The target is cysteine dioxygenase from Nocardioidaceae.

Target sequence: MLSLLLIALIPDPDSRVPPTKAVDAVPRDIPMTQLAVLSLLDIVREYAADPDLNYLLDPDRPERSWLRIHAAEEYEVWLISWPPGASTDWHDHGSSCGAFTVLQGSLVEHTFDGGLQLVDLEPGDAKAFGAGYAHDVRNESDLPALSLHVYSPRLSTMTRFRFRGDRLEVLGVERAGEEW

Starting minibinder: MTLAELLRRRRLVIRTVAFAIRLLELLESGEVPVDKEEKRREFLEALGDPDSEELSDFFDDFFEVVVDLAENDPNPKRPVREFSEAYLRGERRR

A model of the two together, with the target as the first chain:
Amino acid sequence: MLSLLLIALIPDPDSRVPPTKAVDAVPRDIPMTQLAVLSLLDIVREYAADPDLNYLLDPDRPERSWLRIHAAEEYEVWLISWPPGASTDWHDHGSSCGAFTVLQGSLVEHTFDGGLQLVDLEPGDAKAFGAGYAHDVRNESDLPALSLHVYSPRLSTMTRFRFRGDRLEVLGVERAGEEW
Amino acid sequence: MTLAELLRRRRLVIRTVAFAIRLLELLESGEVPVDKEEKRREFLEALGDPDSEELSDFFDDFFEVVVDLAENDPNPKRPVREFSEAYLRGERRR
């Protein structure tokens, strides 16, 4: 019933495209390093301004859960829900750059750059990163958290790591469509 | 389908799902009686087409389904969110 109704929602005429405050331009023909990273921050902040995203995932689900709000080759946007105590474990994003922001609750980003670094992220805080960036993101609070993530190009692989205190040890590589 | 068309359809799904969840929360609270015509107007504005006869007609069926979920399903938000997950993920269907 509901899926049939939502399919019928799509208007037959295609001329009524509402203006969107989201990034209209696809990433330009620019290196995926510095300028693409800045574009990803703009994209994630534009999506973060949409209050409807706060309703899409169940905050009481016992495991991390996610949706892809936007799914194109140039970039994809993920909404991620974090029950208390949830984490990504240590990983990178392969050749993709990324940016993320917290919509609700709080997260702690763990990185390793000669030593363990912890950054507290509150609603509205955003981070961007280049290819090969590795981190572990955790909800260390007693409350659910919600975050929004942009990747460009869309995720294809992630390397998983184990933190050994003085280094990150590679555990394996995951591929899109198998694990996530 | 063009990228612009895909983005528009995904945005409509997001708006509709969010509206359904908000409506279910209001119905569960029971604090204020729900006025169908007020909600129709809000729905059309949320979808960006306040004068659409097509969306107005769709709202009749939509509202009835949401009310049925609220009255008859012990966890009415679940099927709404499962639909959005299936549609928005695109790669994983349950």

All structures and effects here were computed, not measured, with each effect taken from a comparison of predicted interfaces.

In the starting design, Phe83 on the binder's fourth helix rested against the target's Ser3 and Leu6. Consider Phe83Ala, which was predicted to worsen binding greatly. The mutant could not be placed on the target with any confidence. Most likely a methyl group was too small to cover the greasy surface that the ring had buried.

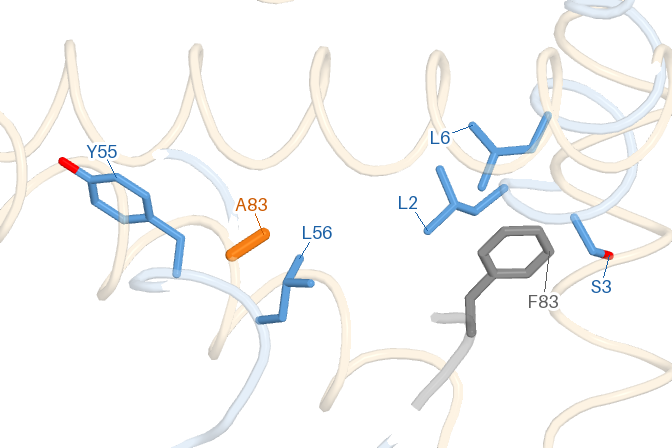
Phe83Ala, with the old side chain in gray, the new one in orange and target residues, including Ser3 and Leu6, in blue. Throughout, dashed lines are the polar contacts of just the one model drawn; a bond that most other predictions lack is treated as absent in the text.

Arg10Ala removed a side chain on the binder's first helix that had hydrogen-bonded to the backbone of target Arg68. In this mutant, predicted recognition of the target was about equal to that of the start. The binder shifted and Ala10 made no lasting contact, so the hydrogen bond was apparently dispensable. The change was not kept.

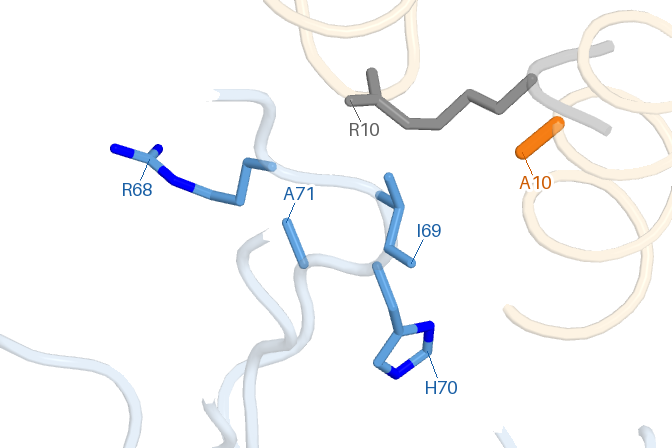
Arg10Ala beside target residues Arg68 through Ala71.

Asp61, on the binder's third helix, had no regular partner on the target. Following Asp61Ala, the binder was expected to hold on about as tightly as before. In a shifted pose, Ala61 grazed target Leu9 and binder Arg8 met target Pro13. The acid seemed to contribute little, and the start remained the best design so far.

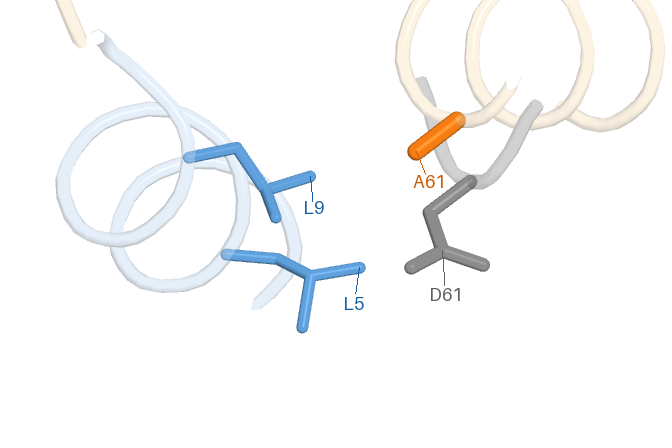
Asp61Ala with target Leu5 and Leu9.

Binder Glu85, on the fourth helix, formed a salt bridge with target Arg61 and leaned on target Leu67. What Glu85Ala did to predicted binding was weaken it. Alanine still reached Leu67, but the charge pair was gone. The binder also moved, picking up some packing elsewhere while losing contacts that included the bridge from its Arg15 to target Asp50. The glutamate may therefore have helped set the orientation of the whole binder.

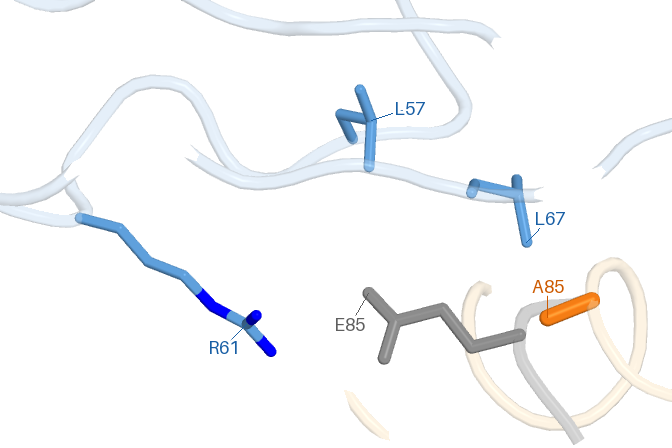
Glu85Ala with target Leu57, Arg61 and Leu67.

On the binder's first helix, Arg22 paired with target Asp52 and lay against target Tyr55. Consider Arg22Trp, which made computed binding far worse and left no reliable model of the complex. Tryptophan can pack against a tyrosine, but it cannot complement an aspartate's charge, and its rigid rings may not have fitted where the flexible arginine had.

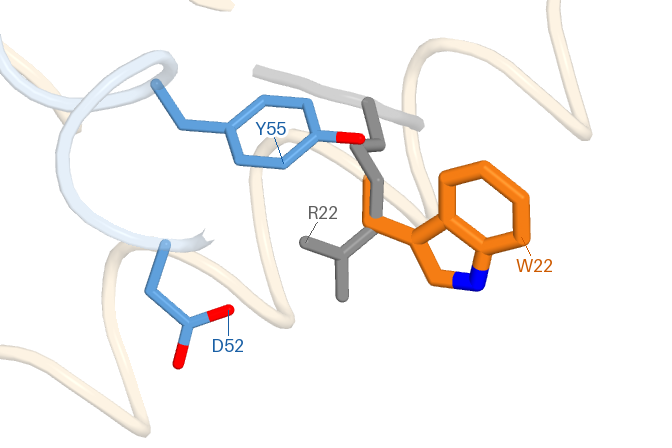
Arg22Trp with target Asp52 and Tyr55.

One helical turn away, Ala18Leu enlarged a binder residue that sat against the same two target residues, Asp52 and Tyr55. In this mutant, modelled recognition was far poorer than in the starting design, and no convincing binding arrangement emerged. The alanine probably already filled the available space, so a leucine would have pushed the helix off the target.

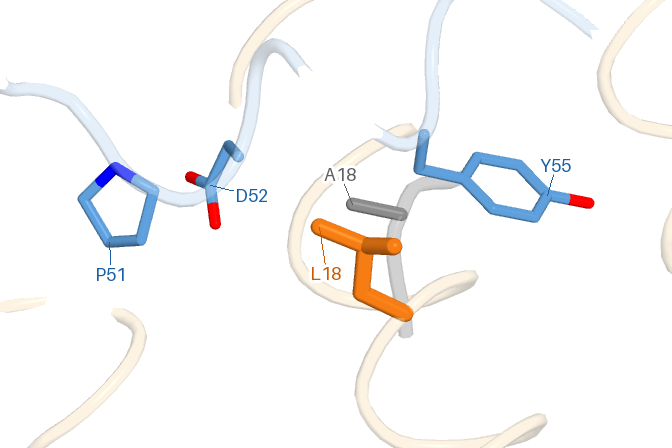
Ala18Leu with target Pro51, Asp52 and Tyr55.

Arg8, also on the binder's first helix, only brushed the target's Asp14 and Val17. Following Arg8Met, the binder was predicted to bind more tightly, and this mutant became the best design so far. The pose shifted, yet Met8 had no consistent contact with the target, so the contacts did not explain the gain. Met8 was carried forward.

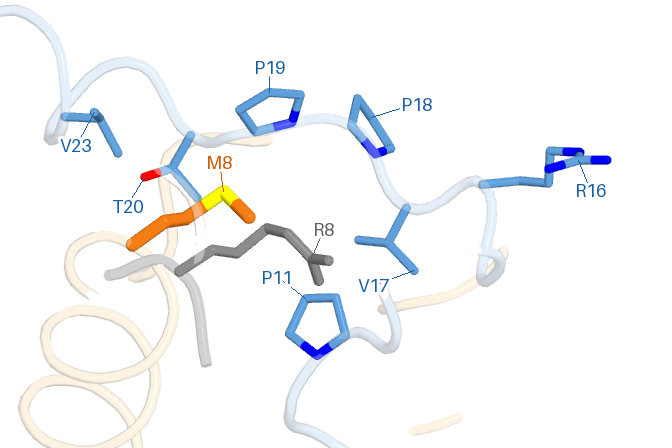
Arg8Met with target residues including Arg16, Val17 and Pro18.

From the fourth helix, binder Arg81 hydrogen-bonded to the backbone of target Tyr55 and lay along target Leu57 and Asp58. What Arg81Met did to modelled binding was weaken it severely. Methionine kept both packing partners but lost the hydrogen bond, and the binder settled differently. That suggested the arginine's charged, hydrogen-bonding tip mattered in a way that a long nonpolar chain could not replace.

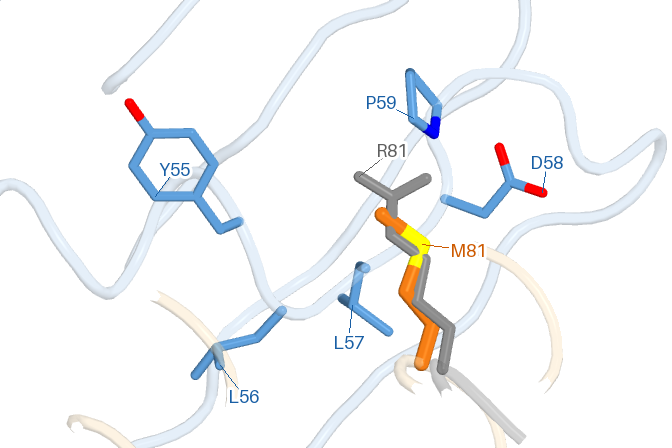
Arg81Met beside target residues Tyr55 through Pro59.

Gly90, in the loop after the binder's fourth helix, made only glancing contact with target Arg68. Consider Gly90Gln, which was computed to worsen binding sharply. No dependable pose remained, and so light a contact did not account for that. One possibility is that the end of the helix needed a backbone conformation that glycine adopts more easily than other residues.

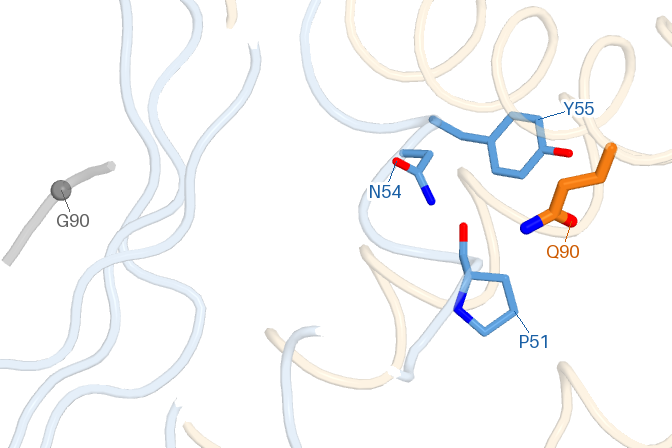
Gly90Gln laid onto the earlier design's pose, with target Pro51, Asn54 and Tyr55.

Tyr87Asn replaced a ring on the binder's fourth helix that had no persistent contact with the target. In this mutant, predicted recognition was far poorer than in the best design so far, and the binder's placement became uncertain. The interface contacts offered no explanation. The tyrosine may have supported the binder's own fold, and asparagine is also a poor helix former.

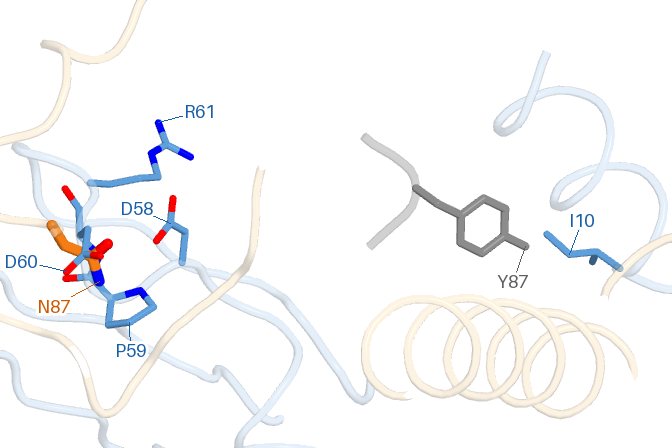
Tyr87Asn laid onto the earlier design's pose, with target Ile10 and Asp58 through Arg61.

Ser84Phe and Arg89Leu were made together on the binder's fourth helix. Ser84 had just reached target Leu56 and Leu67. Arg89 had packed against target Trp66 and hydrogen-bonded to its backbone, with a further backbone hydrogen bond to target Arg68, although it sat near the like charge of target Arg61. Following the two changes, the binder was expected to bind less tightly. Phe84 packed against both leucines, but Leu89 lost touch with the target and the pose moved. The lost hydrogen bonds may have outweighed the new packing, though neither change was tested alone.

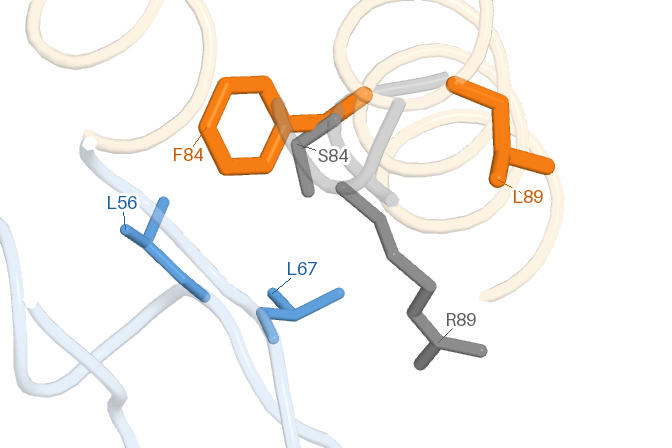
Ser84Phe and Arg89Leu with target Leu56 and Leu67, the old binder laid onto the new pose.

Binder Glu25, on the first helix, skimmed target Tyr55. What Glu25Lys did to predicted binding was weaken it greatly. Lysine touched Tyr55 just as lightly, while packing was lost between binder Ile14 and target Ile69 and between binder Arg15 and target Asp52. The local contact did not explain so large a drop. Perhaps the reversed charge disturbed the binder's nearby Arg22.

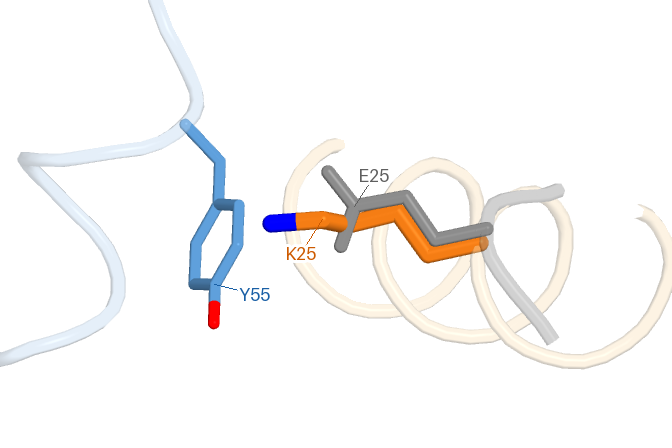
Glu25Lys with target Tyr55.

Leu88, on the binder's fourth helix, packed against target Leu67 and shared a backbone-to-backbone hydrogen bond with target Arg68. Consider Leu88Phe, which was predicted to improve binding and joined Met8 in the best design so far. The ring spanned target Leu67 and Ile69, plausibly covering this hydrophobic strand surface more fully. Elsewhere, binder Arg81 gained a salt bridge to target Asp58, and binder Ile14 traded target Ile69 for Asp52 and Leu53. The first helix also gave up its packing against target His70 and its hydrogen bond to target Arg68.

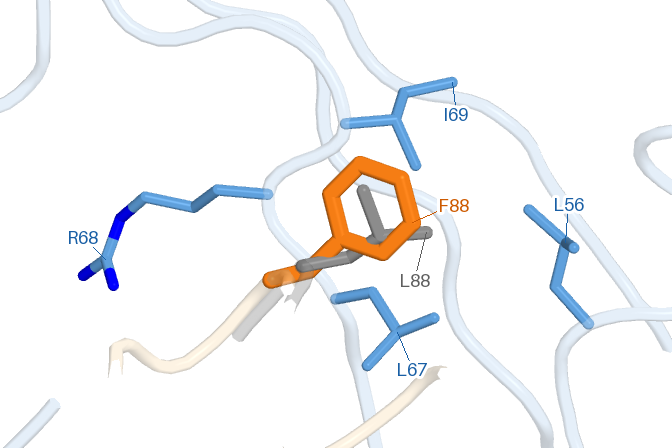
Leu88Phe with target Leu56, Leu67, Arg68 and Ile69.

Met8Arg and Glu25Asp came as a pair on the binder's first helix, where Met8 had no stable target contact and Glu25 lightly touched target Tyr55. In this mutant, computed recognition was poorer than in the best design so far. Neither new residue engaged the target, and binder Arg81 lost its hydrogen bond to the Tyr55 backbone. Undoing the earlier gain at position 8 probably contributed, but the shorter acid's share could not be separated out.

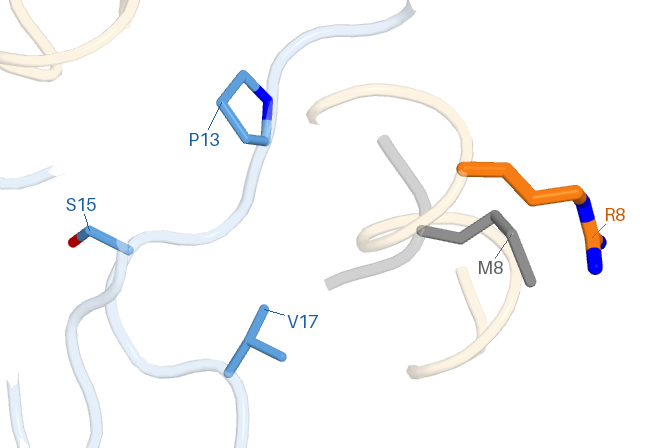
Met8Arg with target Pro13, Ser15 and Val17.

Binder Val17, on the first helix, sat against target Leu56, while binder Pro79, on the fourth, grazed target Leu2. Following Val17Leu and Pro79Ile together, the binder was predicted to hold the target less tightly. Leu17 kept the Leu56 contact and Ile79 packed against Leu2, but the pose shifted and binder Arg81 lost its salt bridge to target Asp58. Either extra bulk at position 17 or the loss of proline's rigidity could have been responsible.

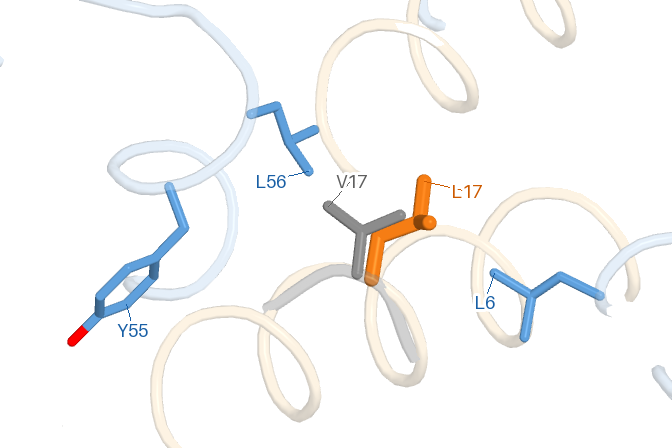
Val17Leu with target Leu6, Tyr55 and Leu56.

In the best design so far, binder Phe83 lay against the target's Ser3, Leu6 and Ile7. What Phe83Ile did to computed binding was weaken it drastically, leaving no trustworthy pose. Isoleucine is hydrophobic too, but it is shorter and branches close to the backbone, so it probably could not reproduce the ring's fit.

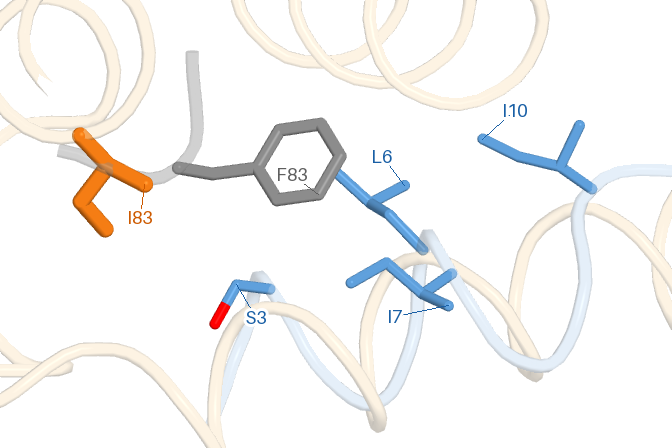
Phe83Ile laid onto the earlier design's pose, with target Ser3, Leu6, Ile7 and Ile10.

Consider also Phe83Leu, which replaced the same ring against the same three target residues and was predicted to make binding far worse. Again the binder could not be placed reliably. Leucine suits helices well, so poor helix formation was an unlikely cause. Together with the alanine and isoleucine mutants, this pointed to a need for the reach or flat face of an aromatic ring.

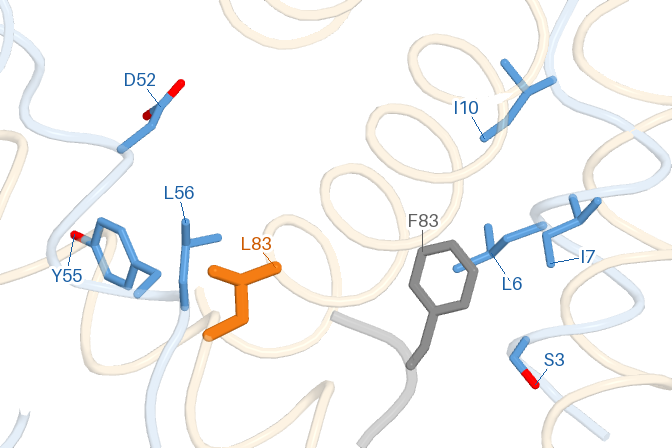
Phe83Leu laid onto the earlier design's pose, with target residues including Ser3, Leu6 and Ile7.

Arg10Glu and Arg94Leu changed two binder arginines at once. Arg10, on the first helix, by now only brushed target Ile69, His70 and Ala71, and Arg94, at the chain's end, had no settled contact. In this mutant, predicted recognition was improved over the best design so far, and both changes were kept. Glu10 hydrogen-bonded to target His70 and packed against it, while Leu94 found no partner. As the pose shifted, binder Leu7 returned to His70, binder Phe83 moved from target Ser3 and Leu6 to Ala8, and binder Phe88 left target Leu67. A carboxylate is a good hydrogen-bond acceptor for histidine, which offered a plausible reason, but the gain could only be credited to the pair.

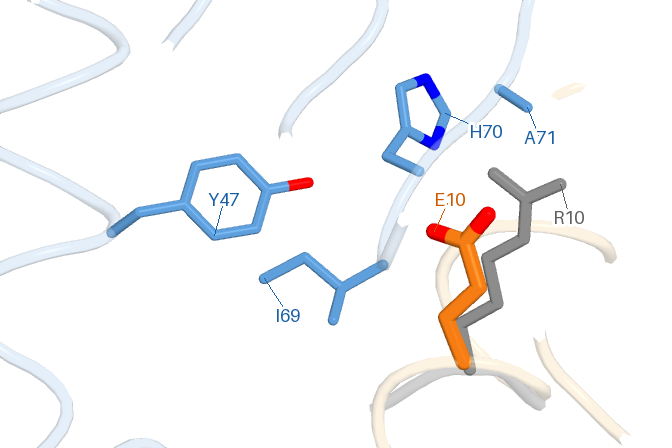
Arg10Glu with target Tyr47, Ile69, His70 and Ala71, the old binder laid onto the new pose.

The best design overall carried Arg8Met, Arg10Glu, Leu88Phe and Arg94Leu. It was predicted to bind far better than the start, and its interface was modelled with confidence.

Final sequence: MTLAELLMRERLVIRTVAFAIRLLELLESGEVPVDKEEKRREFLEALGDPDSEELSDFFDDFFEVVVDLAENDPNPKRPVREFSEAYFRGERRL

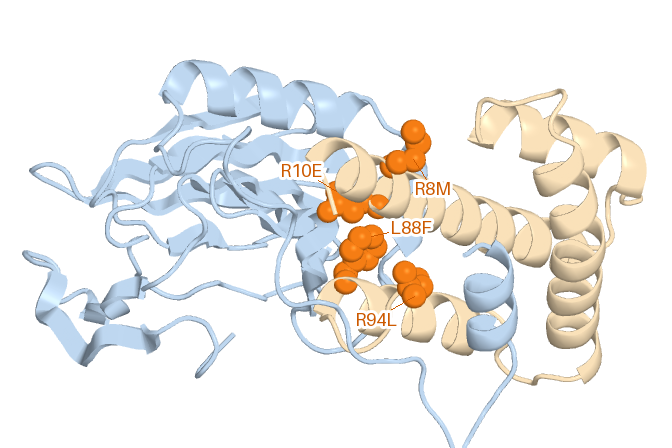
The final complex, with the target in pale blue, the binder in pale orange and the side chains that differ from the start as orange spheres.

Taken together, the predictions favor a binder that grips this target mainly with two helices. On the first helix, they favor arginines at 15 and 22 facing the target's acidic Asp50 and Asp52 patch, with a small residue at 18 between them. Binder Ile14, Val17 and Ile21 supply nonpolar packing against target Leu53, Tyr55 and Leu56, while binder Leu6, Leu7 and Glu10 gather around target His70. Of these residues, only Ala18 and Arg22 were shown to matter by single changes.

On the fourth helix, the predictions favor phenylalanine at 83, against the target's N-terminal helix, and at 88, against the strand bearing target Ile69. Around those rings they favor polar side chains with specific partners: Arg81 for the backbone of target Tyr55, Glu85 for target Arg61 and, less certainly, Arg89 for the backbone of target Trp66.

They argue against adding bulk at binder position 18, putting an aliphatic residue at 83, or trading the charged residues at 22, 81 and 85 for nonpolar ones. They also favor keeping the binder's Met8, Glu25, Tyr87 and Gly90, whose positions mattered despite little or no contact with the target.